Antibody substitutions at a helical site on YunG

The target is the bacterial protein YunG: MISSSEENIKEFQNILYKCWSINSSSKWTSNNPANGQCGVTSLVVNDFFGGDILKTKTLEGWHYYNRIEDNRFDFTDSQFLEKPMYLDILSNREEAFSDTNTEQYEYLRSRIKEYYSNM

The starting binder is an antibody Fv: VH: QVQLVQSGAEVKKPGASVKVSCKASGYDVTDYFMNWMRQAPGQGLEWMGWIDFANGKTTYADKFQGRVTFTLDTSISTAYMELSRLRSDDTAVYYCARARKLLLFPTLRFEIWGQGTLVTVSS VL: DVVMTQSPLSLPVTLGQPASISCRSSQSLVDILDLNLLHWYLQKPGQSPQLLIYLASKRASGVPDRFSGSGSGTDFTLKISRVEAEDVGVYYCMQSLQGSATFGQGTKLEIK

In silico complex, binder last:
Amino acid sequence: MISSSEENIKEFQNILYKCWSINSSSKWTSNNPANGQCGVTSLVVNDFFGGDILKTKTLEGWHYYNRIEDNRFDFTDSQFLEKPMYLDILSNREEAFSDTNTEQYEYLRSRIKEYYSNM
Amino acid sequence: QVQLVQSGAEVKKPGASVKVSCKASGYDVTDYFMNWMRQAPGQGLEWMGWIDFANGKTTYADKFQGRVTFTLDTSISTAYMELSRLRSDDTAVYYCARARKLLLFPTLRFEIWGQGTLVTVSS
Amino acid sequence: DVVMTQSPLSLPVTLGQPASISCRSSQSLVDILDLNLLHWYLQKPGQSPQLLIYLASKRASGVPDRFSGSGSGTDFTLKISRVEAEDVGVYYCMQSLQGSATFGQGTKLEIK
């Protein structure tokens, strides 16, 4: 598992911006690349960093994010004009997966793998 | 053009130290680790460790821990390898090579190497 | 401690014939991205090593397609489909798990 150091979090955030597309969320736009990515992203973060998947309620439904080494990380918070109220409710992979699908999840994982293969 | 140019050959006595330089040009050094390898005459390659140009953080292979020190002069894009308490079996060609910094999924891939620096340790 | 074992250590080959070099690791070289962290280098006589193959099977820039790499986990192979005179030198496999590196002993390829 990858540690949640400031360097690692910043690097992973940058990689996510490069890898998110319409194929990881139908709501993606070039002006809001994180839009609709919270479910798929929380799963991929959990794959690499471990920890917990958390959720909170927004006007548009459940929002998924992560807790790693006792700290909250919301990699998709840039989709919001105002930060959500984080309730830090414990969630799981099954709930986060209901916010995405196999094709979107596999796409994001494969883009990250491709990015690192080409570095 | 990406280049790594090393300092010239050195002859040292047992117990001394040697400092080999590796000057980088043609790229942004802060995106890379500078790695050091050595190769004794007629022998294979041996990895010694790396230094991060951005922050000076180092990793040393266990065999060299306590005898090797990597340093930088960032004003001239130059890395240094210093090996202390030299023995005759430290006679080798020493190479620098860059590797792309990949902290999240760490790996090393050496596409660009310096020309090598012969260090001879004899009485 | 990852141990890398190459075979053969000496490989005489007739010009135009295929060559094959084996590399085995004491532990799996697969990372969390399912990439094989195994690379091949050639050191021609009097030269610095040069990267041939990375991530087990990818050719480095400028490497002819007669060079190919295969394998996964602990067992890897470098193949040269038709050996040319410029292929003479010592071939090294290298593992790169967790930001460290270990080279195999080397395989000296010679034209017989």
């Amino acid at each position: 598992m990858i540690s949640s150091s400031e360097e690692n979090i910043k690097e992973f955030q940058n990689i996510l911006y490069k890898c998110w597309s319409i194929n990881s969320s139908s709501k993606w736009t070039s002006n809001n690349p994180a839009n609709g990515q919270c479910g798929v992203t929380s799963l991929v973060v959990n794959d690499f960093f471990g920890g917990d998947i958390l959720k909170t309620k927004t006007l548009e439904g459940w929002h998924y994010y992560n807790r790693i080494e006792d700290n909250r990380f919301d990699f998709t918070d840039s989709q919001f004009l105002e930060k959500p109220m984080y309730l830090d409710i414990l969630s799981n992979r099954e709930e986060a997966f209901s916010d995405t699908n196999t094709e979107q999840y596999e796409y994001l994982r494969s883009r990250i793998k491709e990015y690192y293969s080409n570095m | 053009q990406v280049q790594l140019v090393q300092s010239g050959a050195e002859v040292k006595k047992p117990g001394a130290s040697v400092k080999v330089s590796c000057k980088a040009s043609g790229y942004d050094v802060t995106d890379y680790f500078m790695n050091w390898m050595r190769q004794a005459p007629g022998q294979g390659l041996e990895w010694m460790g790396w230094i991060d140009f951005a922050n000076g953080k180092t990793t040393y292979a266990d065999k060299f821990q306590g005898r090797v020190t990597f340093t930088l002069d960032t004003s001239i894009s130059t890395a240094y390898m210093e090996l202390s308490r030299l023995r005759s079996d430290d006679t080798a060609v020493y190479y620098c090579a860059r590797a792309r910094k990949l902290l999240l999924f760490p790996t090393l891939r050496f596409e660009i190497w310096g020309q090598g620096t012969l260090v001879t340790v004899s009485s | 401690d990852v141990v890398m074992t190459q075979s053969p250590l000496s490989l005489p080959v007739t010009l135009g014939q295929p060559a094959s070099i084996s590399c085995r690791s004491s532990q799996s070289l697969v990372d969390i991205l399912d990439l094989n962290l195994l690379h091949w280098y050639l050191q021609k006589p009097g030269q610095s090593p040069q990267l041939l193959i990375y991530l087990a099977s990818k050719r480095a820039s400028g490497v002819p397609d007669r060079f190919s790499g295969s394998g996964s986990g602990t067992d890897f192979t470098l193949k040269i489909s038709r050996v040319e005179a410029e292929d003479v030198g010592v071939y090294y496999c290298m593992q790169s798990l967790q930001g460290s590196a270990t080279f195999g002993q080397g395989t000296k390829l010679e034209i017989k």

The site is mostly helical. It combines nonpolar and aromatic residues (Ile2, Phe12, Phe48, Ile112, Tyr116, Met119) with charged ones (Glu7, Glu11, Arg109, Lys113), and the antibody meets it mainly through CDR-H3 and CDR-L1. H: and L: mark heavy and light chain residues, unprefixed residues belong to YunG, and numbering is sequential along each chain. All structures here are computed, and the binding effects estimated from them have not been tested by experiment.

Problem 1. How does H:p.Phe105Ile, in CDR-H3, compare with the starting design?

Solution. The substitution is computed to be neutral. The phenylalanine rests against Ile2, Phe48, Ile112 and Tyr116, while isoleucine reaches only Tyr116. A new salt bridge from H:Lys57 to Glu7 and contacts between H:Leu103 and Glu11 may offset the loss. The start remains the working design, on which each round builds and against which it is judged.

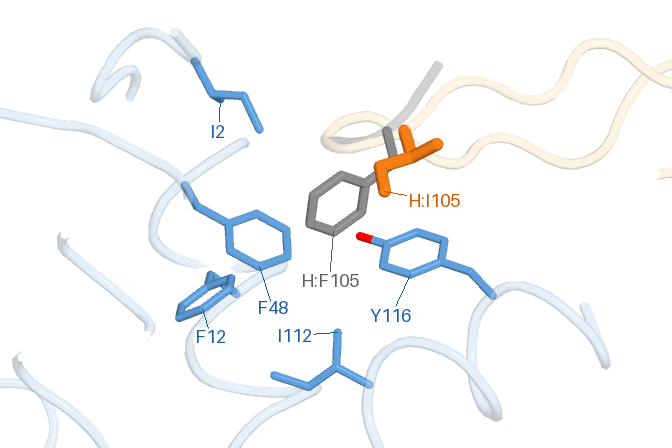
H:p.Phe105Ile near Phe48 and Tyr116, with the old side chain gray, the new one orange and target residues blue. Here and below, any dashes link polar atoms that lie close in one sampled model; only those that persist from model to model count as bonds in the text.

Problem 2. What does H:p.Leu104Val do in the same loop?

Solution. It is favored by the calculation and enters the working design. Valine gives up leucine's contacts with Phe49 and Tyr116 but keeps Ile2, Asn8, Glu11 and Phe12. The backbones of H:Leu103 and H:Val104 now hydrogen-bond to Glu11, H:Lys57 pairs with Glu7, and H:Phe105 reaches Phe12. The shorter side chain probably lets the loop settle closer.

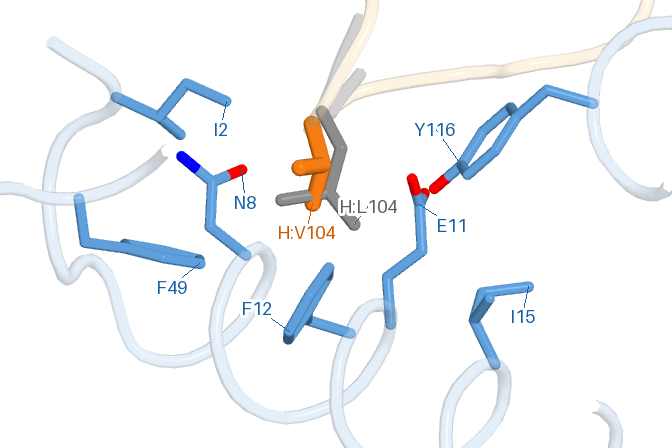
H:p.Leu104Val among Ile2, Asn8, Glu11 and Phe12.

Problem 3. With H:Val104 in place, how does H:p.Phe105Ile fare?

Solution. It comes out far behind in the prediction. Isoleucine holds Phe48 and Tyr116 but loses Ile2, Phe12 and Ile112. Although H:Val104 gains Tyr116 and L:Leu33 gains Ile112, shrinking both neighboring CDR-H3 side chains may leave this nonpolar patch underfilled, with too little in return.

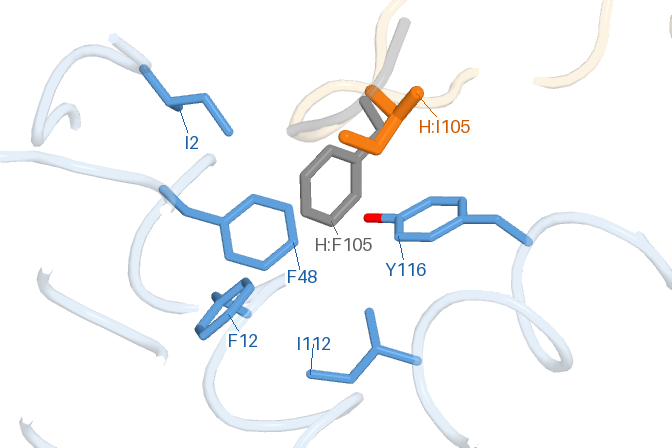
H:p.Phe105Ile facing Ile2, Phe12, Phe48, Ile112 and Tyr116.

Problem 4. What follows from H:p.Leu102Tyr/L:p.Leu35Phe, in CDR-H3 and CDR-L1?

Solution. The modelled interface deteriorates sharply. In the working design, H:Leu102 lies against Tyr116 and Met119, and L:Leu35 against Lys113. The variant cannot be placed reliably, so its contacts are unknown. The rings may be too bulky, but this round does not separate their effects.

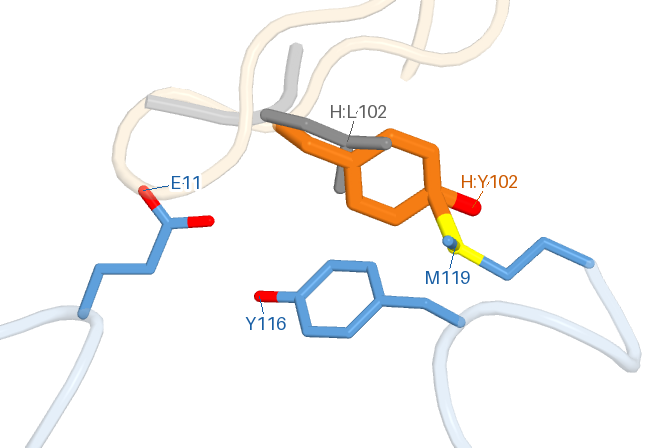
H:p.Leu102Tyr with Glu11, Tyr116 and Met119.

Problem 5. How does H:p.Phe105Met/L:p.Ile32Trp perform?

Solution. The pair is strongly disfavored by the calculation. Both original residues touch Phe48, one from CDR-H3 and one from CDR-L1, and no dependable binding arrangement emerges after the change. A flexible chain in place of a ring, a large indole in place of isoleucine, or both could disturb the fit there.

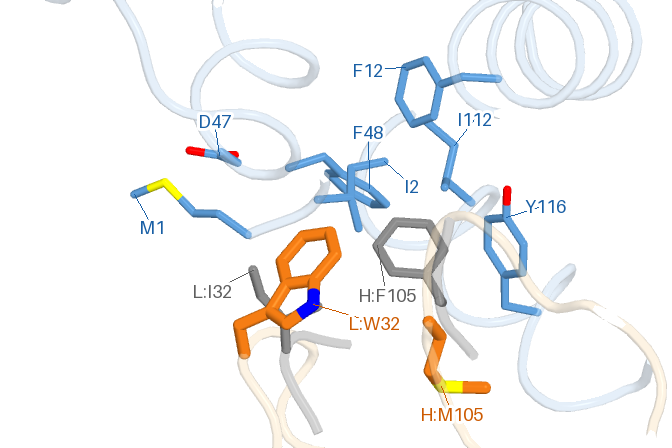
H:p.Phe105Met/L:p.Ile32Trp around Ile2, Asp47, Phe48 and Tyr116.

Problem 6. What is the effect of H:p.Val104Asn?

Solution. It is predicted to diminish binding greatly. Valine sits against Ile2, Asn8, Glu11 and Phe12, whereas the asparagine variant has no well-defined position on the target. Burying an amide beside Ile2 and Phe12 probably strips it of water without supplying suitable hydrogen-bond partners.

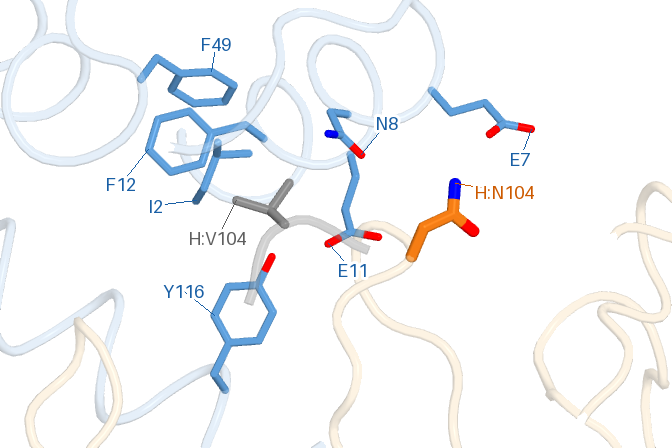
H:p.Val104Asn overlaid on the earlier design's pose, near Ile2, Glu11 and Phe12.

Problem 7. What happens with H:p.Asn55Val/H:p.Val104Asn?

Solution. This combination is computed to be highly unfavorable. H:Asn55, in CDR-H2, only grazes Glu7 beforehand, and the variant's placement is uncertain. Round 6 suggests that H:Asn104 is enough to explain the result, and H:Val55 does not rescue it.

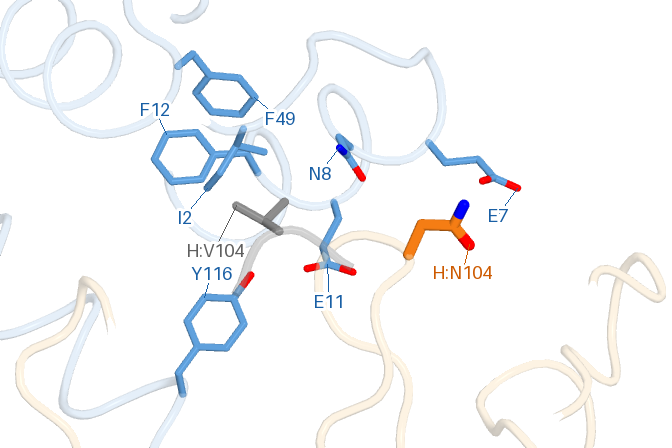
H:p.Val104Asn superimposed on the earlier design's pose, beside Glu7, Asn8 and Phe12.

Problem 8. Where does L:p.Leu33Asn, in CDR-L1, leave the design?

Solution. It falls far behind in the prediction. Leucine contacts Phe48, Lys113 and Tyr116, while the variant yields no trustworthy complex. A small polar amide is probably a poor partner for aromatic rings and the hydrocarbon stretch of a lysine.

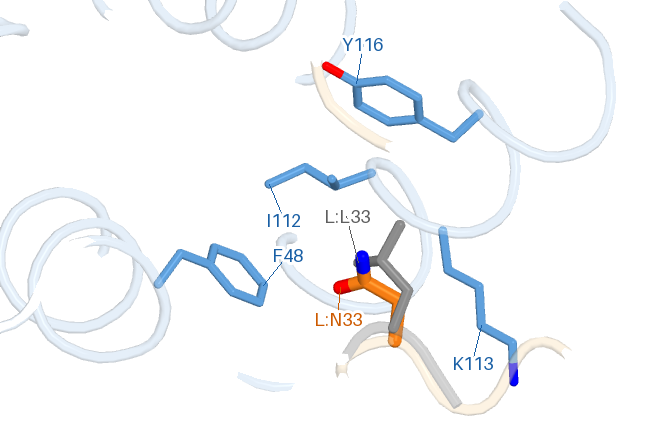
L:p.Leu33Asn laid onto the earlier design's pose, with Phe48, Ile112, Lys113 and Tyr116.

Problem 9. What does H:p.Arg109Ile do in CDR-H3?

Solution. Predicted binding is about unchanged, and arginine stays. Its hydrogen bond to the Met119 backbone gives way to isoleucine packing against that residue. H:Arg100 gains hydrogen bonds to the backbones of Tyr115 and Asn118, and H:Glu111 meets Met119 as H:Leu102 leaves it. These exchanges appear to balance.

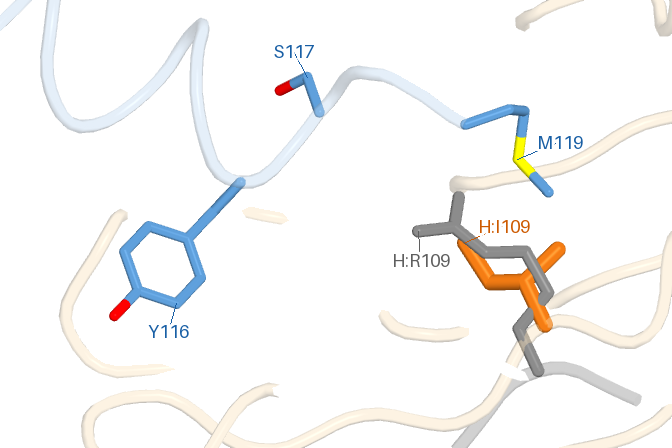
H:p.Arg109Ile beside Tyr116, Ser117 and Met119.

Problem 10. How does the interface respond to H:p.Phe105Trp?

Solution. The modelled interface deteriorates severely. Phenylalanine fits among Ile2, Phe12, Phe48, Ile112 and Tyr116, but with tryptophan the antibody cannot be positioned with confidence. The larger ring system may not fit the space, even though it preserves aromatic character.

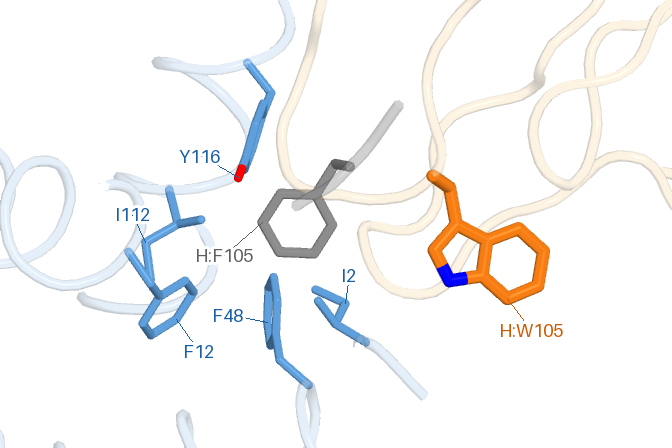
H:p.Phe105Trp among Phe12, Phe48, Ile112 and Tyr116.

Problem 11. What comes of H:p.Leu103Thr, in CDR-H3?

Solution. It comes out level in the prediction and is not carried forward. Threonine trades leucine's packing against Glu7 for hydrogen bonds to Asn8 and Glu11, and the backbone bond to Glu11 persists. The new bonds may only repay the lost packing and the cost of displacing water.

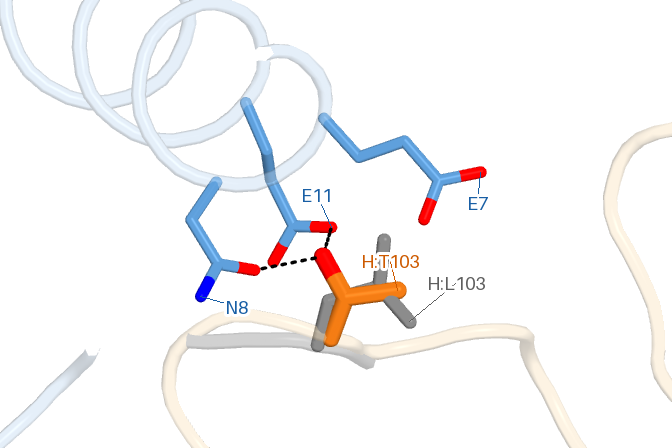
H:p.Leu103Thr next to Glu7, Asn8 and Glu11.

Problem 12. How does H:p.Leu102Arg compare with the working design?

Solution. The calculation shows no clear preference, so leucine remains. Arginine preserves the packing against Tyr116 and Met119, presumably through its long aliphatic stem. It also hydrogen-bonds to the Met119 backbone, without evident benefit.

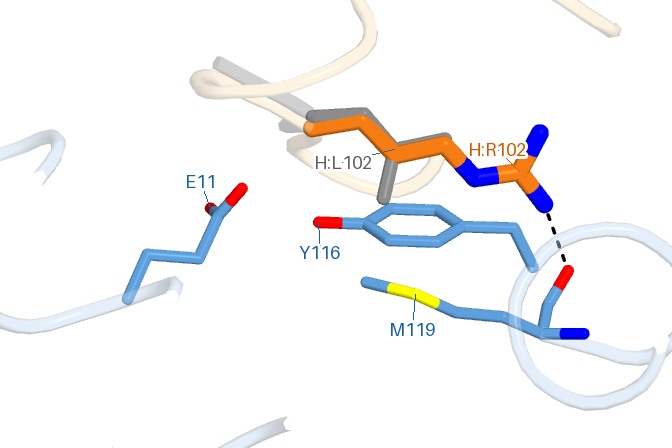
H:p.Leu102Arg near Glu11, Tyr116 and Met119.

Problem 13. What results from H:p.Lys101Arg/H:p.Phe105Ile, both in CDR-H3?

Solution. The pair is predicted to boost binding, and both substitutions join the working design. Lysine only brushes Glu11, whereas arginine forms a salt bridge with Glu7. Isoleucine again keeps just Phe48 and Tyr116, while H:Val104 gains Phe48, L:Leu33 gains Ile112 and L:Leu35 gains Tyr116. This variant differs from that of round 3 only by H:Arg101, so the arginine makes the difference, plausibly by anchoring the loop to Glu7. How it would perform alongside H:Phe105 is untested.

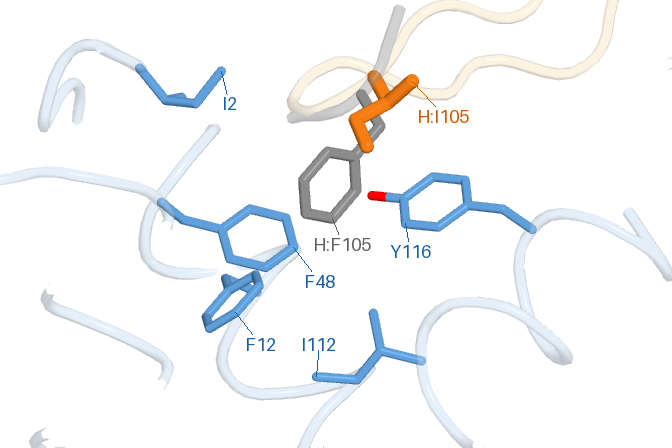
H:p.Phe105Ile with Ile2, Phe12, Phe48, Ile112 and Tyr116.

Problem 14. What does L:p.Leu35Phe do on its own in this background?

Solution. It is disfavored by the calculation. Phenylalanine touches Lys113 and Tyr116 just as leucine does, but L:Leu33 loses Lys113 and L:Leu55 loses Ser117. The rigid ring may push neighboring light chain residues away from the helix.

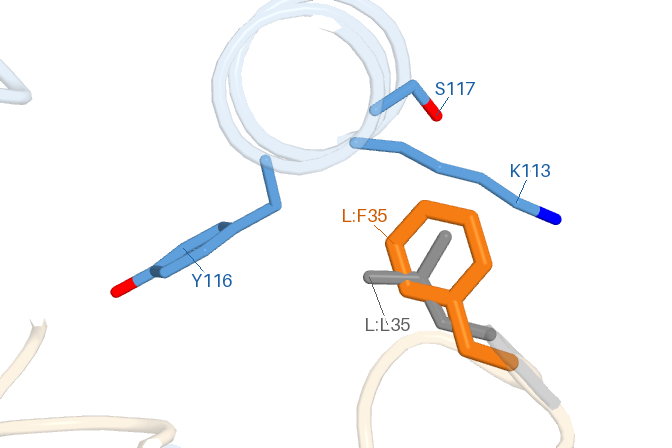
L:p.Leu35Phe beside Lys113, Tyr116 and Ser117.

Problem 15. How does L:p.Ile32Leu/L:p.Leu33Tyr fare?

Solution. It is computed to be very unfavorable. Beforehand, L:Ile32 touches Ile2 and Phe48 and hydrogen-bonds through its backbone to the target's Arg109, while L:Leu33 nestles among Phe48, Ile112, Lys113 and Tyr116. The variant's geometry is too uncertain to read. Crowding by tyrosine is plausible, but neither substitution is tested alone.

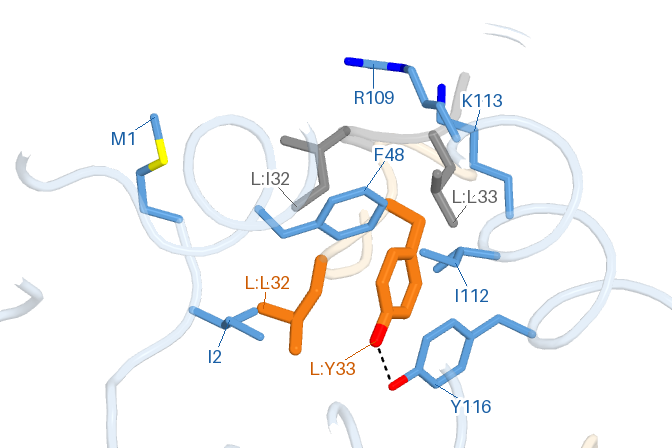
L:p.Ile32Leu/L:p.Leu33Tyr near Ile2, Phe48, Ile112, Lys113 and Tyr116.

Problem 16. What is the outcome of L:p.Leu35Met?

Solution. It comes out ahead in the prediction and is kept. Methionine has the same partners as leucine, Lys113 and Tyr116, so the contacts do not explain the gain. Its flexible, unbranched chain may follow the helix surface more easily than leucine or phenylalanine.

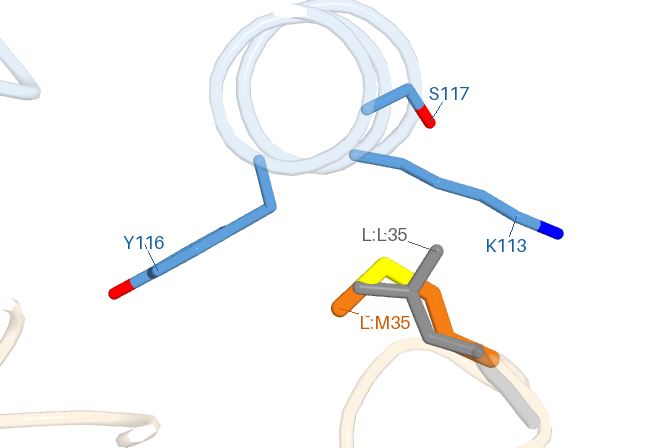
L:p.Leu35Met alongside Lys113, Tyr116 and Ser117.

The best design of the series carries H:p.Lys101Arg/H:p.Leu104Val/H:p.Phe105Ile/L:p.Leu35Met and comes out far ahead of the start in the prediction, with a confidently modelled interface. Its sequence is: VH: QVQLVQSGAEVKKPGASVKVSCKASGYDVTDYFMNWMRQAPGQGLEWMGWIDFANGKTTYADKFQGRVTFTLDTSISTAYMELSRLRSDDTAVYYCARARRLLVIPTLRFEIWGQGTLVTVSS VL: DVVMTQSPLSLPVTLGQPASISCRSSQSLVDILDMNLLHWYLQKPGQSPQLLIYLASKRASGVPDRFSGSGSGTDFTLKISRVEAEDVGVYYCMQSLQGSATFGQGTKLEIK

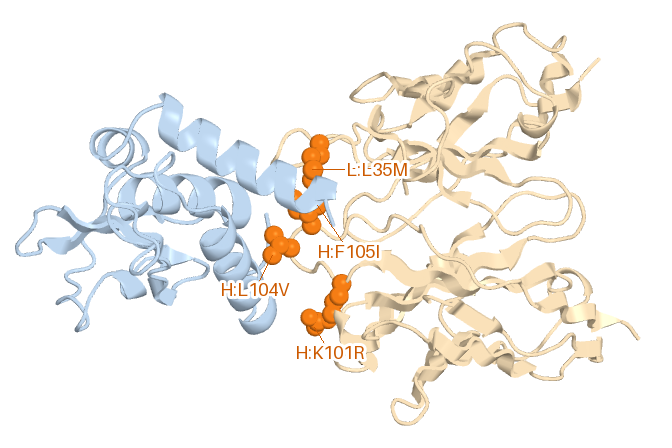
The whole final complex, with YunG pale blue, the antibody pale orange and side chains that differ from the start as orange spheres.

Against YunG, the predictions favor a core of modestly sized nonpolar side chains. Valine suits H:104, where it meets Ile2, Phe12 and Phe48 while the loop backbone bonds to Glu11. H:Ile105, L:Ile32 and L:Leu33 gather around Phe48, and flexible methionine is preferred at L:35, against Lys113 and Tyr116. The choice at H:105 depends on context: beside H:Val104, isoleucine is far inferior to phenylalanine when H:101 is lysine, yet belongs to the best design when it is arginine.

Around that core, the predictions favor complementary charge, most clearly H:Arg101 facing Glu7. In the final model, H:Lys57 and H:Asn55 also engage Glu7, and L:Asp34 pairs with the target's Arg109. Positions H:102, H:103 and H:109 tolerate arginine, threonine and isoleucine respectively, without computed gain.

The calculations argue against asparagine at H:104 or L:33, tryptophan at H:105 and phenylalanine at L:35. Large aromatics at H:102, L:32 and L:33 also deserve caution, although that evidence comes only from paired substitutions.